The target is a MoaD/ThiS family protein from Candidatus Yanofskybacteria, or possibly one domain of it. Its site consists of a stretch of helix and the neighbouring loops, and the binder is a 122-residue nanobody. The structures and outcomes described here come from a structural model and have not been verified by experiment.

Target sequence: METEKPKDRNPSTKELEHTVTIGGKPEKVSLEPGARLSDLLKKFLKTHPGLNLAGHSILLNSRLINHHEGELKENPILVQPSTVTIAPRLSGG

Starting nanobody: QVQLVESGGGLVQAGASLRLSCAASGSISSGSNPSIGWYRQAPGKQRELVAAIDWNYGVPNYADSVKGRFTISRDRAKNMVYLQMNSLKPEDTAVYYCNFTWGYYSSDYQSWGQGTQVTVSS

Structure prediction before any mutation:
């Protein structure tokens, strides 16, 4: 019988569970502590390959995050469980 | 490669203060704004991040359990990161580690110190 992959990766590090919301639908994304917003978005986009962040606003805990065509200009460290909102870019907001 | 050495740990009474230092040797590139964190691990528990700061701008972040008591700072000229720990409690007892992460993604490169023991008695 083949050896199964380990079920526990590293029990000495507690993951943080973040929430990414798009279209009013929240999705949980878990990452190791100290991950950046870029890591969170990379993991989220793996399950949303048609999503192009260039046409969207990105909010971290309700604060607008600067990016240029999907490349973050502001790339915060995530110390606590965080909420990210991805919304279509609006003029006149 | 960046090598990290923590210092400043010790045995103190509850309510006391300690200042941890993390000395980085080697070149620290500013190209992707390195992230520096202080982690702690108590016996039998998972390692947890308590404070982080970005190298380029010095913007700090704290876990709720230490907010208002701990202050992270860095000195780019000296390649140093500090953790000022005030109002220490027995539950702060742990080995404290500093960590540098490098690159646009945190997994691109990491370096860890060896740790320094902090023990807070009642």
């Amino acid at each position: 019988m083949e050896t199964e992959k380990p079920k526990d990766r590293n029990p000495s590090t507690k993951e943080l569970e973040h929430t990414v919301t798009i279209g009013g639908k929240p999705e949980k994304v878990s990452l190791e502590p100290g991950a950046r917003l870029s890591d969170l978005l990379k993991k989220f986009l793996k399950t949303h390959p048609g999503l192009n962040l260039a046409g969207h606003s990105i909010l971290l805990n309700s604060r607008l995050i600067n990016h240029h065509e999907g490349e973050l200009k502001e790339n915060p460290i995530l110390v606590q469980p965080s909420t990210v909102t991805i919304a279509p870019r609006l003029s006149g907001g | 490669q960046v090598q990290l050495v923590e210092s400043g740990g010790g045995l103190v009474q509850a309510g006391a203060s300690l200042r941890l230092s993390c000395a980085a040797s080697g070149s620290i590139s500013s190209g992707s704004n390195p992230s520096i964190g202080w982690y702690r691990q108590a016996p039998g528990k998972q390692r947890e991040l308590v404070a982080a700061i970005d190298w380029n701008y010095g913007v700090p972040n704290y876990a709720d359990s230490v907010k208002g008591r701990f202050t992270i700072s860095r000195d780019r000229a000296k390649n140093m990161v500090y953790l000022q720990m005030n109002s220490l409690k027995p539950e702060d007892t742990a080995v404290y580690y500093c960590n540098f992460t490098w690159g646009y993604y945190s997994s691109d490169y990491q370096s860890w110190g060896q740790g320094t023991q902090v023990t807070v008695s009642s």

Numbering is sequential along each chain rather than by an antibody scheme, and changes always refer to the nanobody. In the starting design, the first running best, CDR3 meets the target helix at Ser38, Asp39 and Lys42 and the loop from Glu71 to Asn75. CDR1 and CDR2 reach target Arg36, Ile77 and Val79, while the framework rests against target Ser12, Thr13, Pro33 and Val79.

## Mutant 1

The changes are Asn61→Trp in CDR2 and Tyr104→Asn in CDR3. Asn61 lies against target Val79. Tyr104 packs against target Ser38, Glu71 and Leu72, hydrogen-bonds to the Leu72 backbone, and bonds through its own backbone to Ser38 and Asn75. The pair is predicted to be strongly deleterious, and the model finds no reliable binding mode. Lost aromatic packing, crowding by tryptophan or both may be responsible.

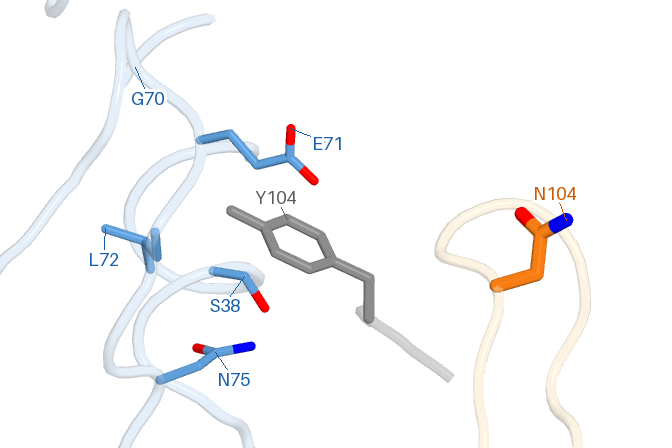
Tyr104→Asn, laid onto the earlier pose, with the old side chain in gray, the new one in orange and target Ser38, Glu71, Leu72 and Asn75 in blue. The close-ups each come from a single predicted structure, whose polar contacts are dashed; some don't hold up in repeat predictions, and the text doesn't count them.

## Mutant 2

Tyr104→Glu replaces the same tyrosine with an acid, while Gln110→Asn shortens a CDR3 residue with no persistent target contact. This mutant is predicted to be beneficial and becomes the running best. The nanobody shifts, leaving Glu104 only grazing target Leu31, Glu32, Ala35 and Asp39. Binder Asp54 gains a salt bridge to target Arg36, Asn61 packs against target Ile77 and Thr101 against target Gly34. These gains may outweigh the contacts lost by Tyr104, Tyr105 and Gln46.

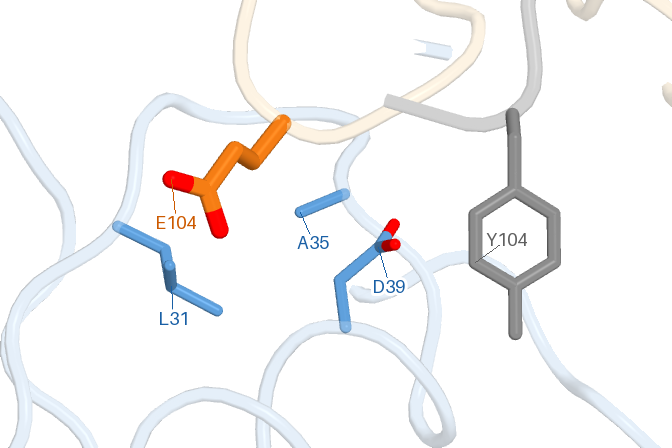
Tyr104→Glu near target Leu31, Ala35 and Asp39, with the old binder laid onto the new pose.

## Mutant 3

Trp102→Pro, Glu104→Tyr and Tyr109→Gly all fall in CDR3. Trp102 leans on target Met1, Glu104 makes only its glancing contacts, and Tyr109 brushes target Lys5. A strongly deleterious effect is predicted, with no well-defined complex. Proline restricts the backbone and glycine loosens it, so the loop's shape may be disturbed.

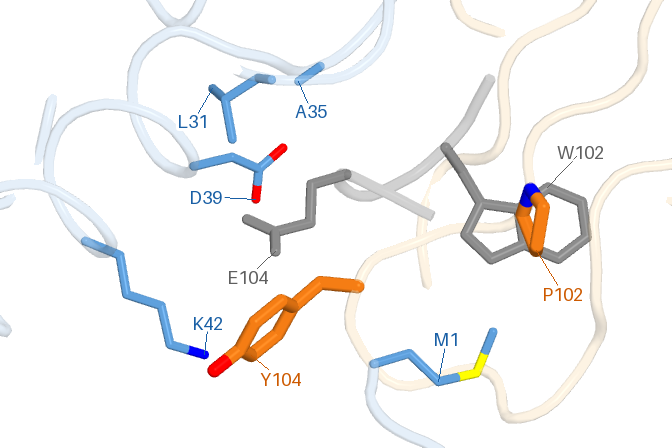
Glu104→Tyr and Trp102→Pro, laid onto the earlier pose, with target Met1, Leu31, Ala35, Asp39 and Lys42.

## Mutant 4

Ile28→Leu and Asn33→Phe in CDR1 accompany Glu104→Tyr. Ile28 has no lasting contact, Asn33 bonds through its backbone to target Arg36, and Glu104 skims the surface. The combination is predicted to be beneficial, and all three changes carry forward alongside Asn110. In a different pose, Tyr104 recovers its hydrogen bonds and its packing against target Ser38 and Leu72. Phe33 keeps the backbone bond and adds packing against target Lys73, Glu74 and Asn75, while Leu28 stays clear. Two rings covering one target loop plausibly explain the gain, although neither is tested alone.

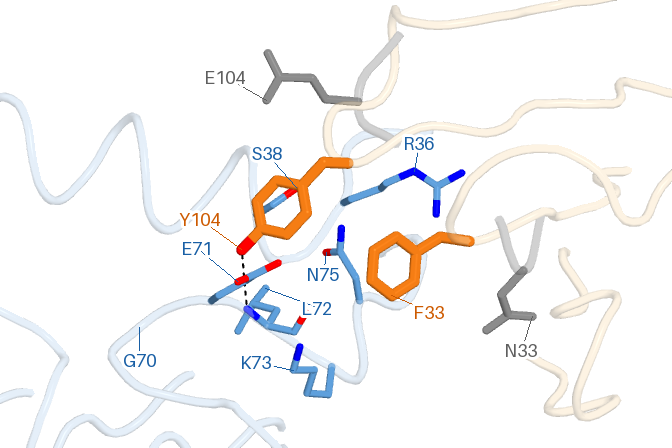
Glu104→Tyr and Asn33→Phe with target Arg36, Ser38, Leu72, Lys73 and Asn75, the old binder laid onto the new pose.

## Mutant 5

Phe33→Asn removes the ring from target residues 73–75. Ser106→His replaces a CDR3 serine whose backbone and side chain both hydrogen-bond to target Asp39. Together they are predicted to be strongly deleterious. Asn33 retains the Arg36 bond but packs only against target Asn75, and His106 keeps only the backbone bond. A new bond from Thr101 to target Arg36 apparently cannot offset these losses.

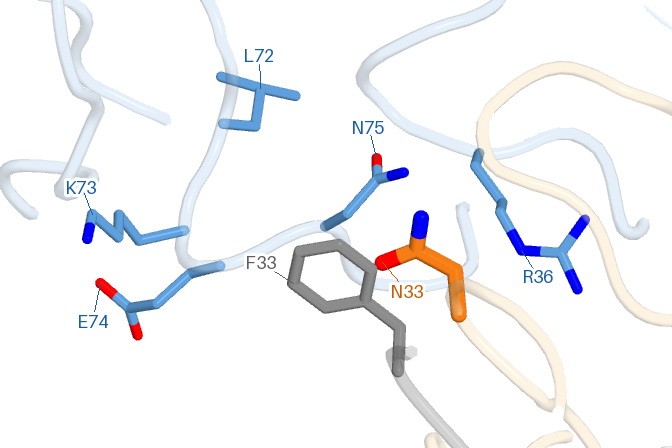
Phe33→Asn beside target Arg36, Lys73, Glu74 and Asn75.

## Mutant 6

Phe33→Leu and Tyr104→Arg replace both rings on the target loop, and Thr101→Ile alters a CDR3 residue that lightly touches target Arg36 and Ile77. The prediction is strongly deleterious, and the nanobody cannot be placed reliably. Flexible, charged arginine may be a poor substitute for tyrosine, though the other changes could contribute.

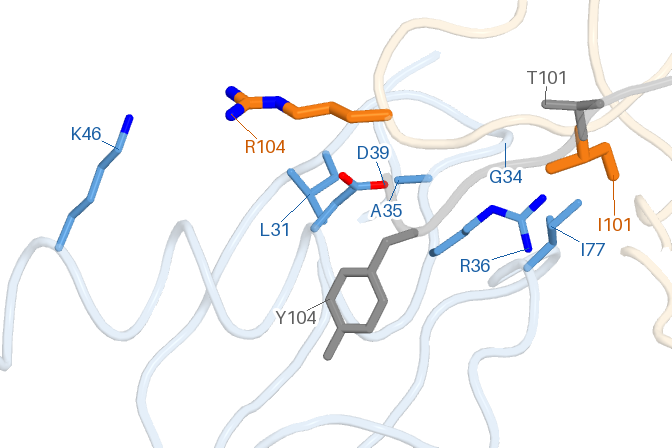
Tyr104→Arg and Thr101→Ile, laid onto the earlier pose, with target Ala35, Arg36, Asp39 and Ile77.

## Mutant 7

Phe33→Ala trims the ring that covers target residues 73–75, and Ala52→Met lengthens a CDR2 residue resting on target Ile77. The result is predicted to be neutral, and the running best stands. Ala33 keeps only the backbone bond to target Arg36. Met52 packs against target Val79, while Ser35 and Asn61 lose contacts with target Ile77. Either methionine compensates for these losses or the Phe33 ring matters less than its contacts suggest.

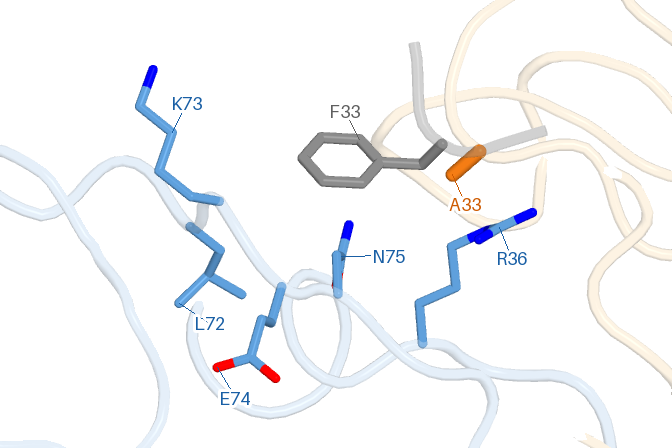
Phe33→Ala beside target Arg36, Lys73, Glu74 and Asn75.

## Mutant 8

Thr101→Asp places an acid at the light contact with target Arg36 and Ile77, and Tyr104→Val replaces the ring against target Ser38 and Leu72. This pair is predicted to be strongly deleterious and yields no dependable pose. Valine lacks tyrosine's reach and hydroxyl, and any attraction between aspartate and Arg36 seems insufficient.

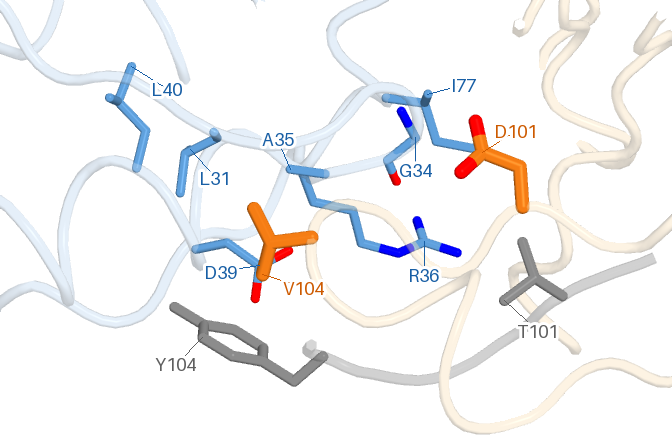
Tyr104→Val and Thr101→Asp, laid onto the earlier pose, with target Ala35, Arg36, Asp39 and Ile77.

## Mutant 9

Phe33→Gly and Ser106→Gly remove the side chains that contact target residues 73–75 and Asp39, respectively. Their predicted effect is strongly deleterious, with the binding mode left uncertain. Since alanine at 33 is tolerated in mutant 7, the missing serine hydroxyl or added loop flexibility may matter more than the ring.

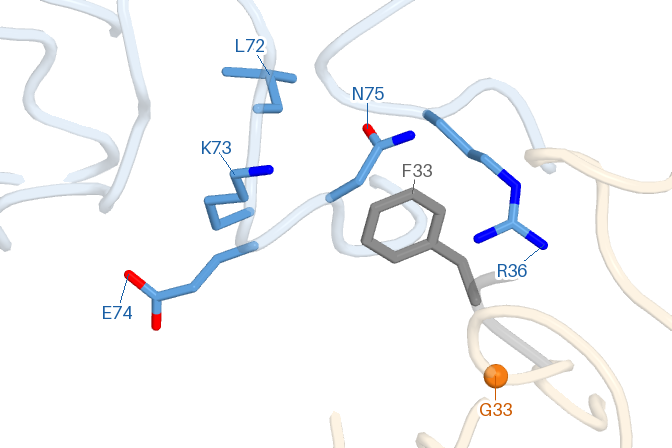
Phe33→Gly, laid onto the earlier pose, with target Arg36, Lys73, Glu74 and Asn75.

## Mutant 10

Here Phe33→Ile joins Asn61→His and Ser106→Glu. Phe33 covers the target loop, Asn61 bonds to the backbone of target Ile77 and packs against Val79, and Ser106 holds target Asp39. The set is predicted to be strongly deleterious, and no convincing complex forms. Repulsion between Glu106 and target Asp39 is one plausible cause.

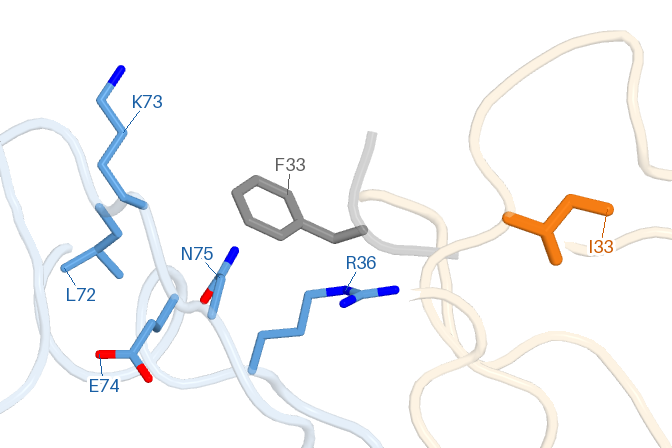
Phe33→Ile, laid onto the earlier pose, with target Arg36, Lys73, Glu74 and Asn75.

## Mutant 11

Asn61→Trp enlarges the residue against target Ile77 and Val79. Gly103→His adds a side chain where the CDR3 backbone bonds to target Arg36. The model predicts a strongly deleterious outcome and settles on no pose. Both positions sit close to the target and may lack room for a ring.

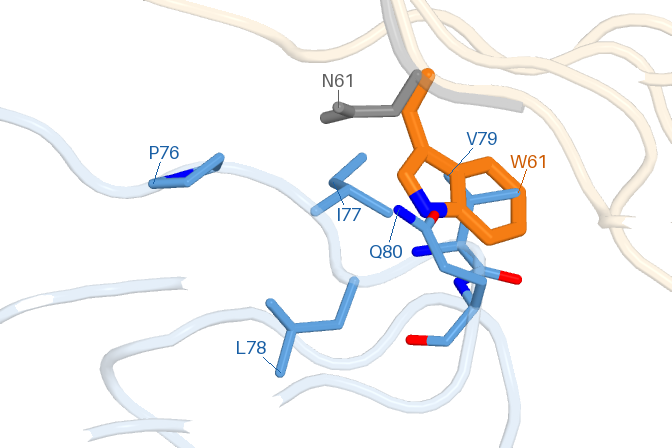
Asn61→Trp, laid onto the earlier pose, with target Pro76 through Gln80.

## Mutant 12

The changes are Ala52→Val, Gly103→Trp and Tyr104→Thr, at residues that respectively contact target Ile77, Arg36, and Ser38, Leu72 and Asn75. They are predicted to be strongly deleterious, leaving no trustworthy interface. Moving the bulk from position 104 to 103 may both obstruct the Arg36 bond and uncover Leu72.

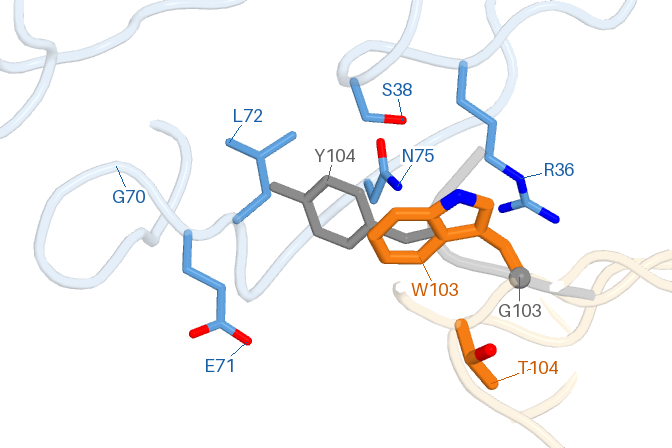
Tyr104→Thr and Gly103→Trp, laid onto the earlier pose, with target Arg36, Ser38, Leu72 and Asn75.

## Mutant 13

Phe33→Ile is paired with Tyr105→Leu. Phe33 lies on target residues 73–75, and Tyr105 along helix residues Ser38, Asp39 and Lys42 of the target. A strongly deleterious effect is predicted, without a credible pose. Branched aliphatic side chains may fit these polar surfaces less well than flat rings, although the two contributions cannot be separated.

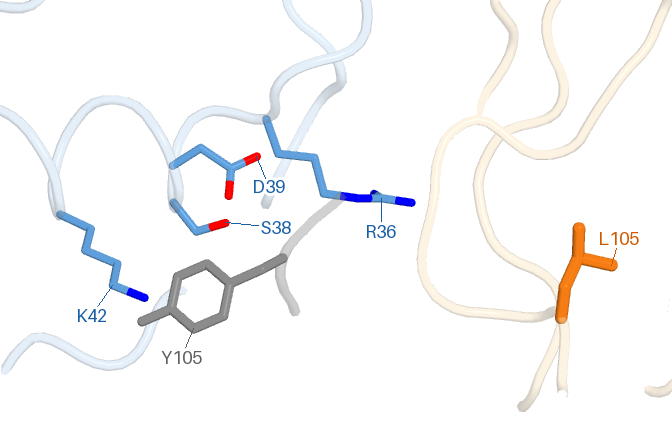
Tyr105→Leu, laid onto the earlier pose, with target Arg36, Ser38, Asp39 and Lys42.

## Mutant 14

Thr101→His alters the slight contact with target Arg36 and Ile77, and Tyr105→Glu replaces the ring on the target helix. This mutant is predicted to be deleterious. The pose shifts: His101 bonds to target Glu32 and packs against Gly34 and Ala35, while Glu105 packs only against target Lys42. Binder Pro34, Ser35 and Tyr39 gain hydrogen bonds, but Phe33 leaves its target loop. The new bonds appear not to repay the lost aromatic packing.

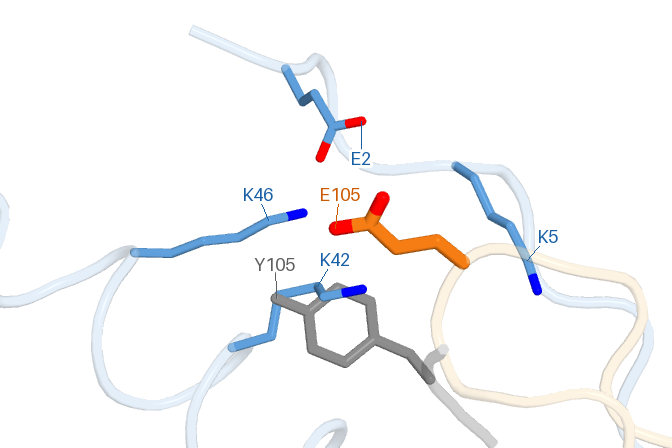
Tyr105→Glu with target Glu2, Lys5, Lys42 and Lys46, the old binder laid onto the new pose.

## Mutant 15

Asn61→Trp, Gly103→Thr and Tyr104→Pro affect the contacts with target Ile77 and Val79, with Arg36, and with Ser38, Leu72 and Asn75, respectively. The trio is predicted to be strongly deleterious, and its placement is unresolved. Proline has no backbone NH to donate and, next to a branched threonine, probably distorts this hydrogen-bonded stretch.

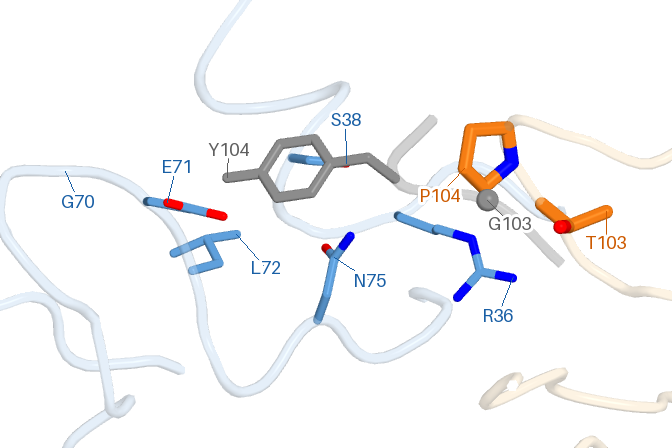
Tyr104→Pro and Gly103→Thr, laid onto the earlier pose, with target Arg36, Ser38, Leu72 and Asn75.

## Mutant 16

Trp102→Ser and Ser107→Tyr both lie in CDR3, where Trp102 only brushes target Arg36 and Ser107 has no steady contact. The pair is predicted to be beneficial and becomes the running best. Tyr107 hydrogen-bonds to target Lys42, Ser102 still grazes Arg36, and the Thr101 backbone gains a bond to that arginine. Tyrosine's length probably brings the lysine within reach, and removing tryptophan may let the loop settle closer.

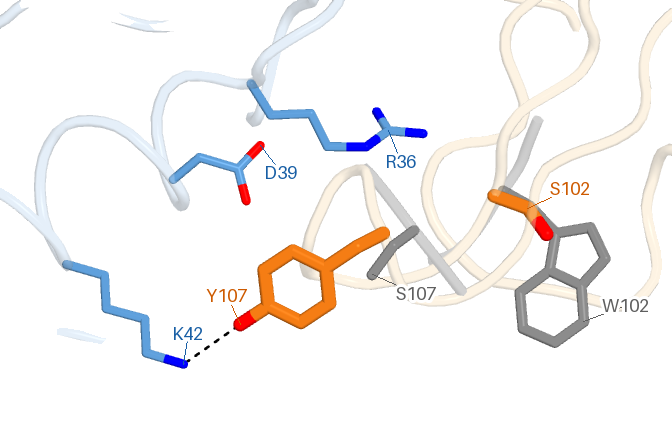
Ser107→Tyr and Trp102→Ser with target Arg36, Asp39 and Lys42.

## Mutant 17

Ser32→Thr and Ser35→Ala modify CDR1, where Ser32 just reaches target Arg36 and Ser35 packs against target Ile77. The predicted effect is neutral, and neither change is kept. Thr32 makes no steady contact and Ala35 preserves the packing, suggesting that position 35 does not need its hydroxyl.

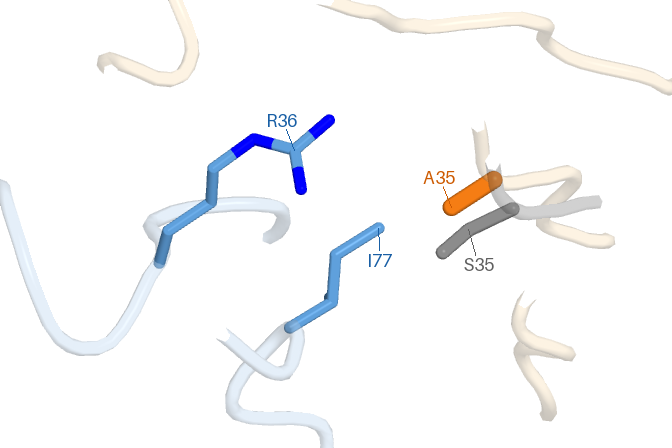
Ser35→Ala with target Arg36 and Ile77.

## Mutant 18

Asn61→Phe, Thr101→Met and Tyr104→Gln replace residues that respectively touch target Val79, bond to Arg36, and span Ser38, Glu71, Leu72 and Asn75. The outcome is predicted to be strongly deleterious, with no reliable binding mode. As in mutant 1, a ring gained at 61 and a ring lost at 104 are both possible causes.

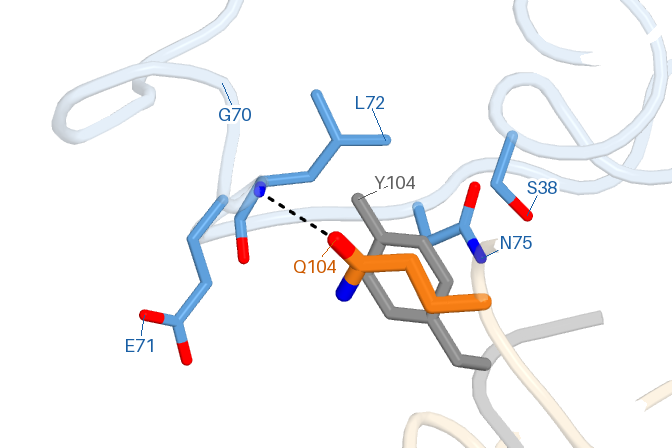
Tyr104→Gln with target Ser38, Glu71, Leu72 and Asn75.

## The final design and the target's preferences

Mutant 16 is the best design overall, predicted to improve greatly on the start and modelled with a confident interface. It carries Ile28→Leu, Asn33→Phe, Trp102→Ser, Ser107→Tyr and Gln110→Asn.

Final nanobody: QVQLVESGGGLVQAGASLRLSCAASGSLSSGSFPSIGWYRQAPGKQRELVAAIDWNYGVPNYADSVKGRFTISRDRAKNMVYLQMNSLKPEDTAVYYCNFTSGYYSYDYNSWGQGTQVTVSS

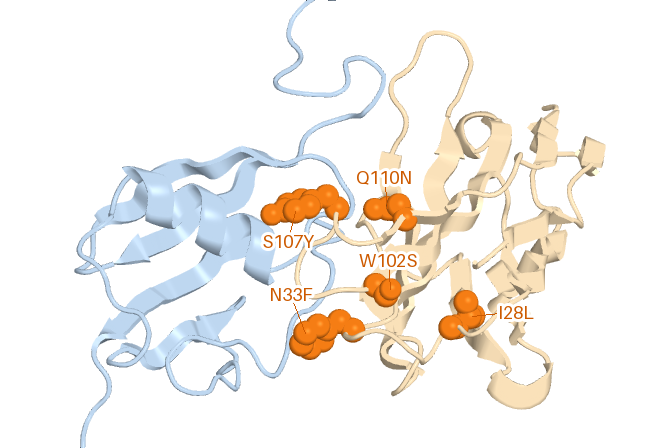
The final complex, with the target in pale blue, the binder in pale orange and side chains that differ from the start as orange spheres.

The predictions favor a CDR3 that presents tyrosine at 104 to target Ser38, Glu71 and Leu72, tyrosine at 105 to the helix, a small hydrogen-bond donor such as serine at 106 to target Asp39, and tyrosine at 107 to target Lys42. Target Arg36 is held by the binder backbone at 33, 101 and 103, with glycine preferred at 103. Phenylalanine at 33 covers target residues 73–75, although alanine is tolerated together with Met52. Compact residues at 35, 52 and 61 suit target Ile77 and Val79. In the framework, Gln46 and Arg47 hold the target loop from Pro11 to Lys14, and Leu49 rests on target Pro33 and Val79.

Because every mutant combines changes, the cautions are inferences. The predictions argue against rings at 61, side chains at 103, proline in CDR3, and replacing Tyr105 or Ser106. They also disfavor giving up Tyr104, whose only beneficial replacement, glutamate, comes with a shifted pose and is later superseded.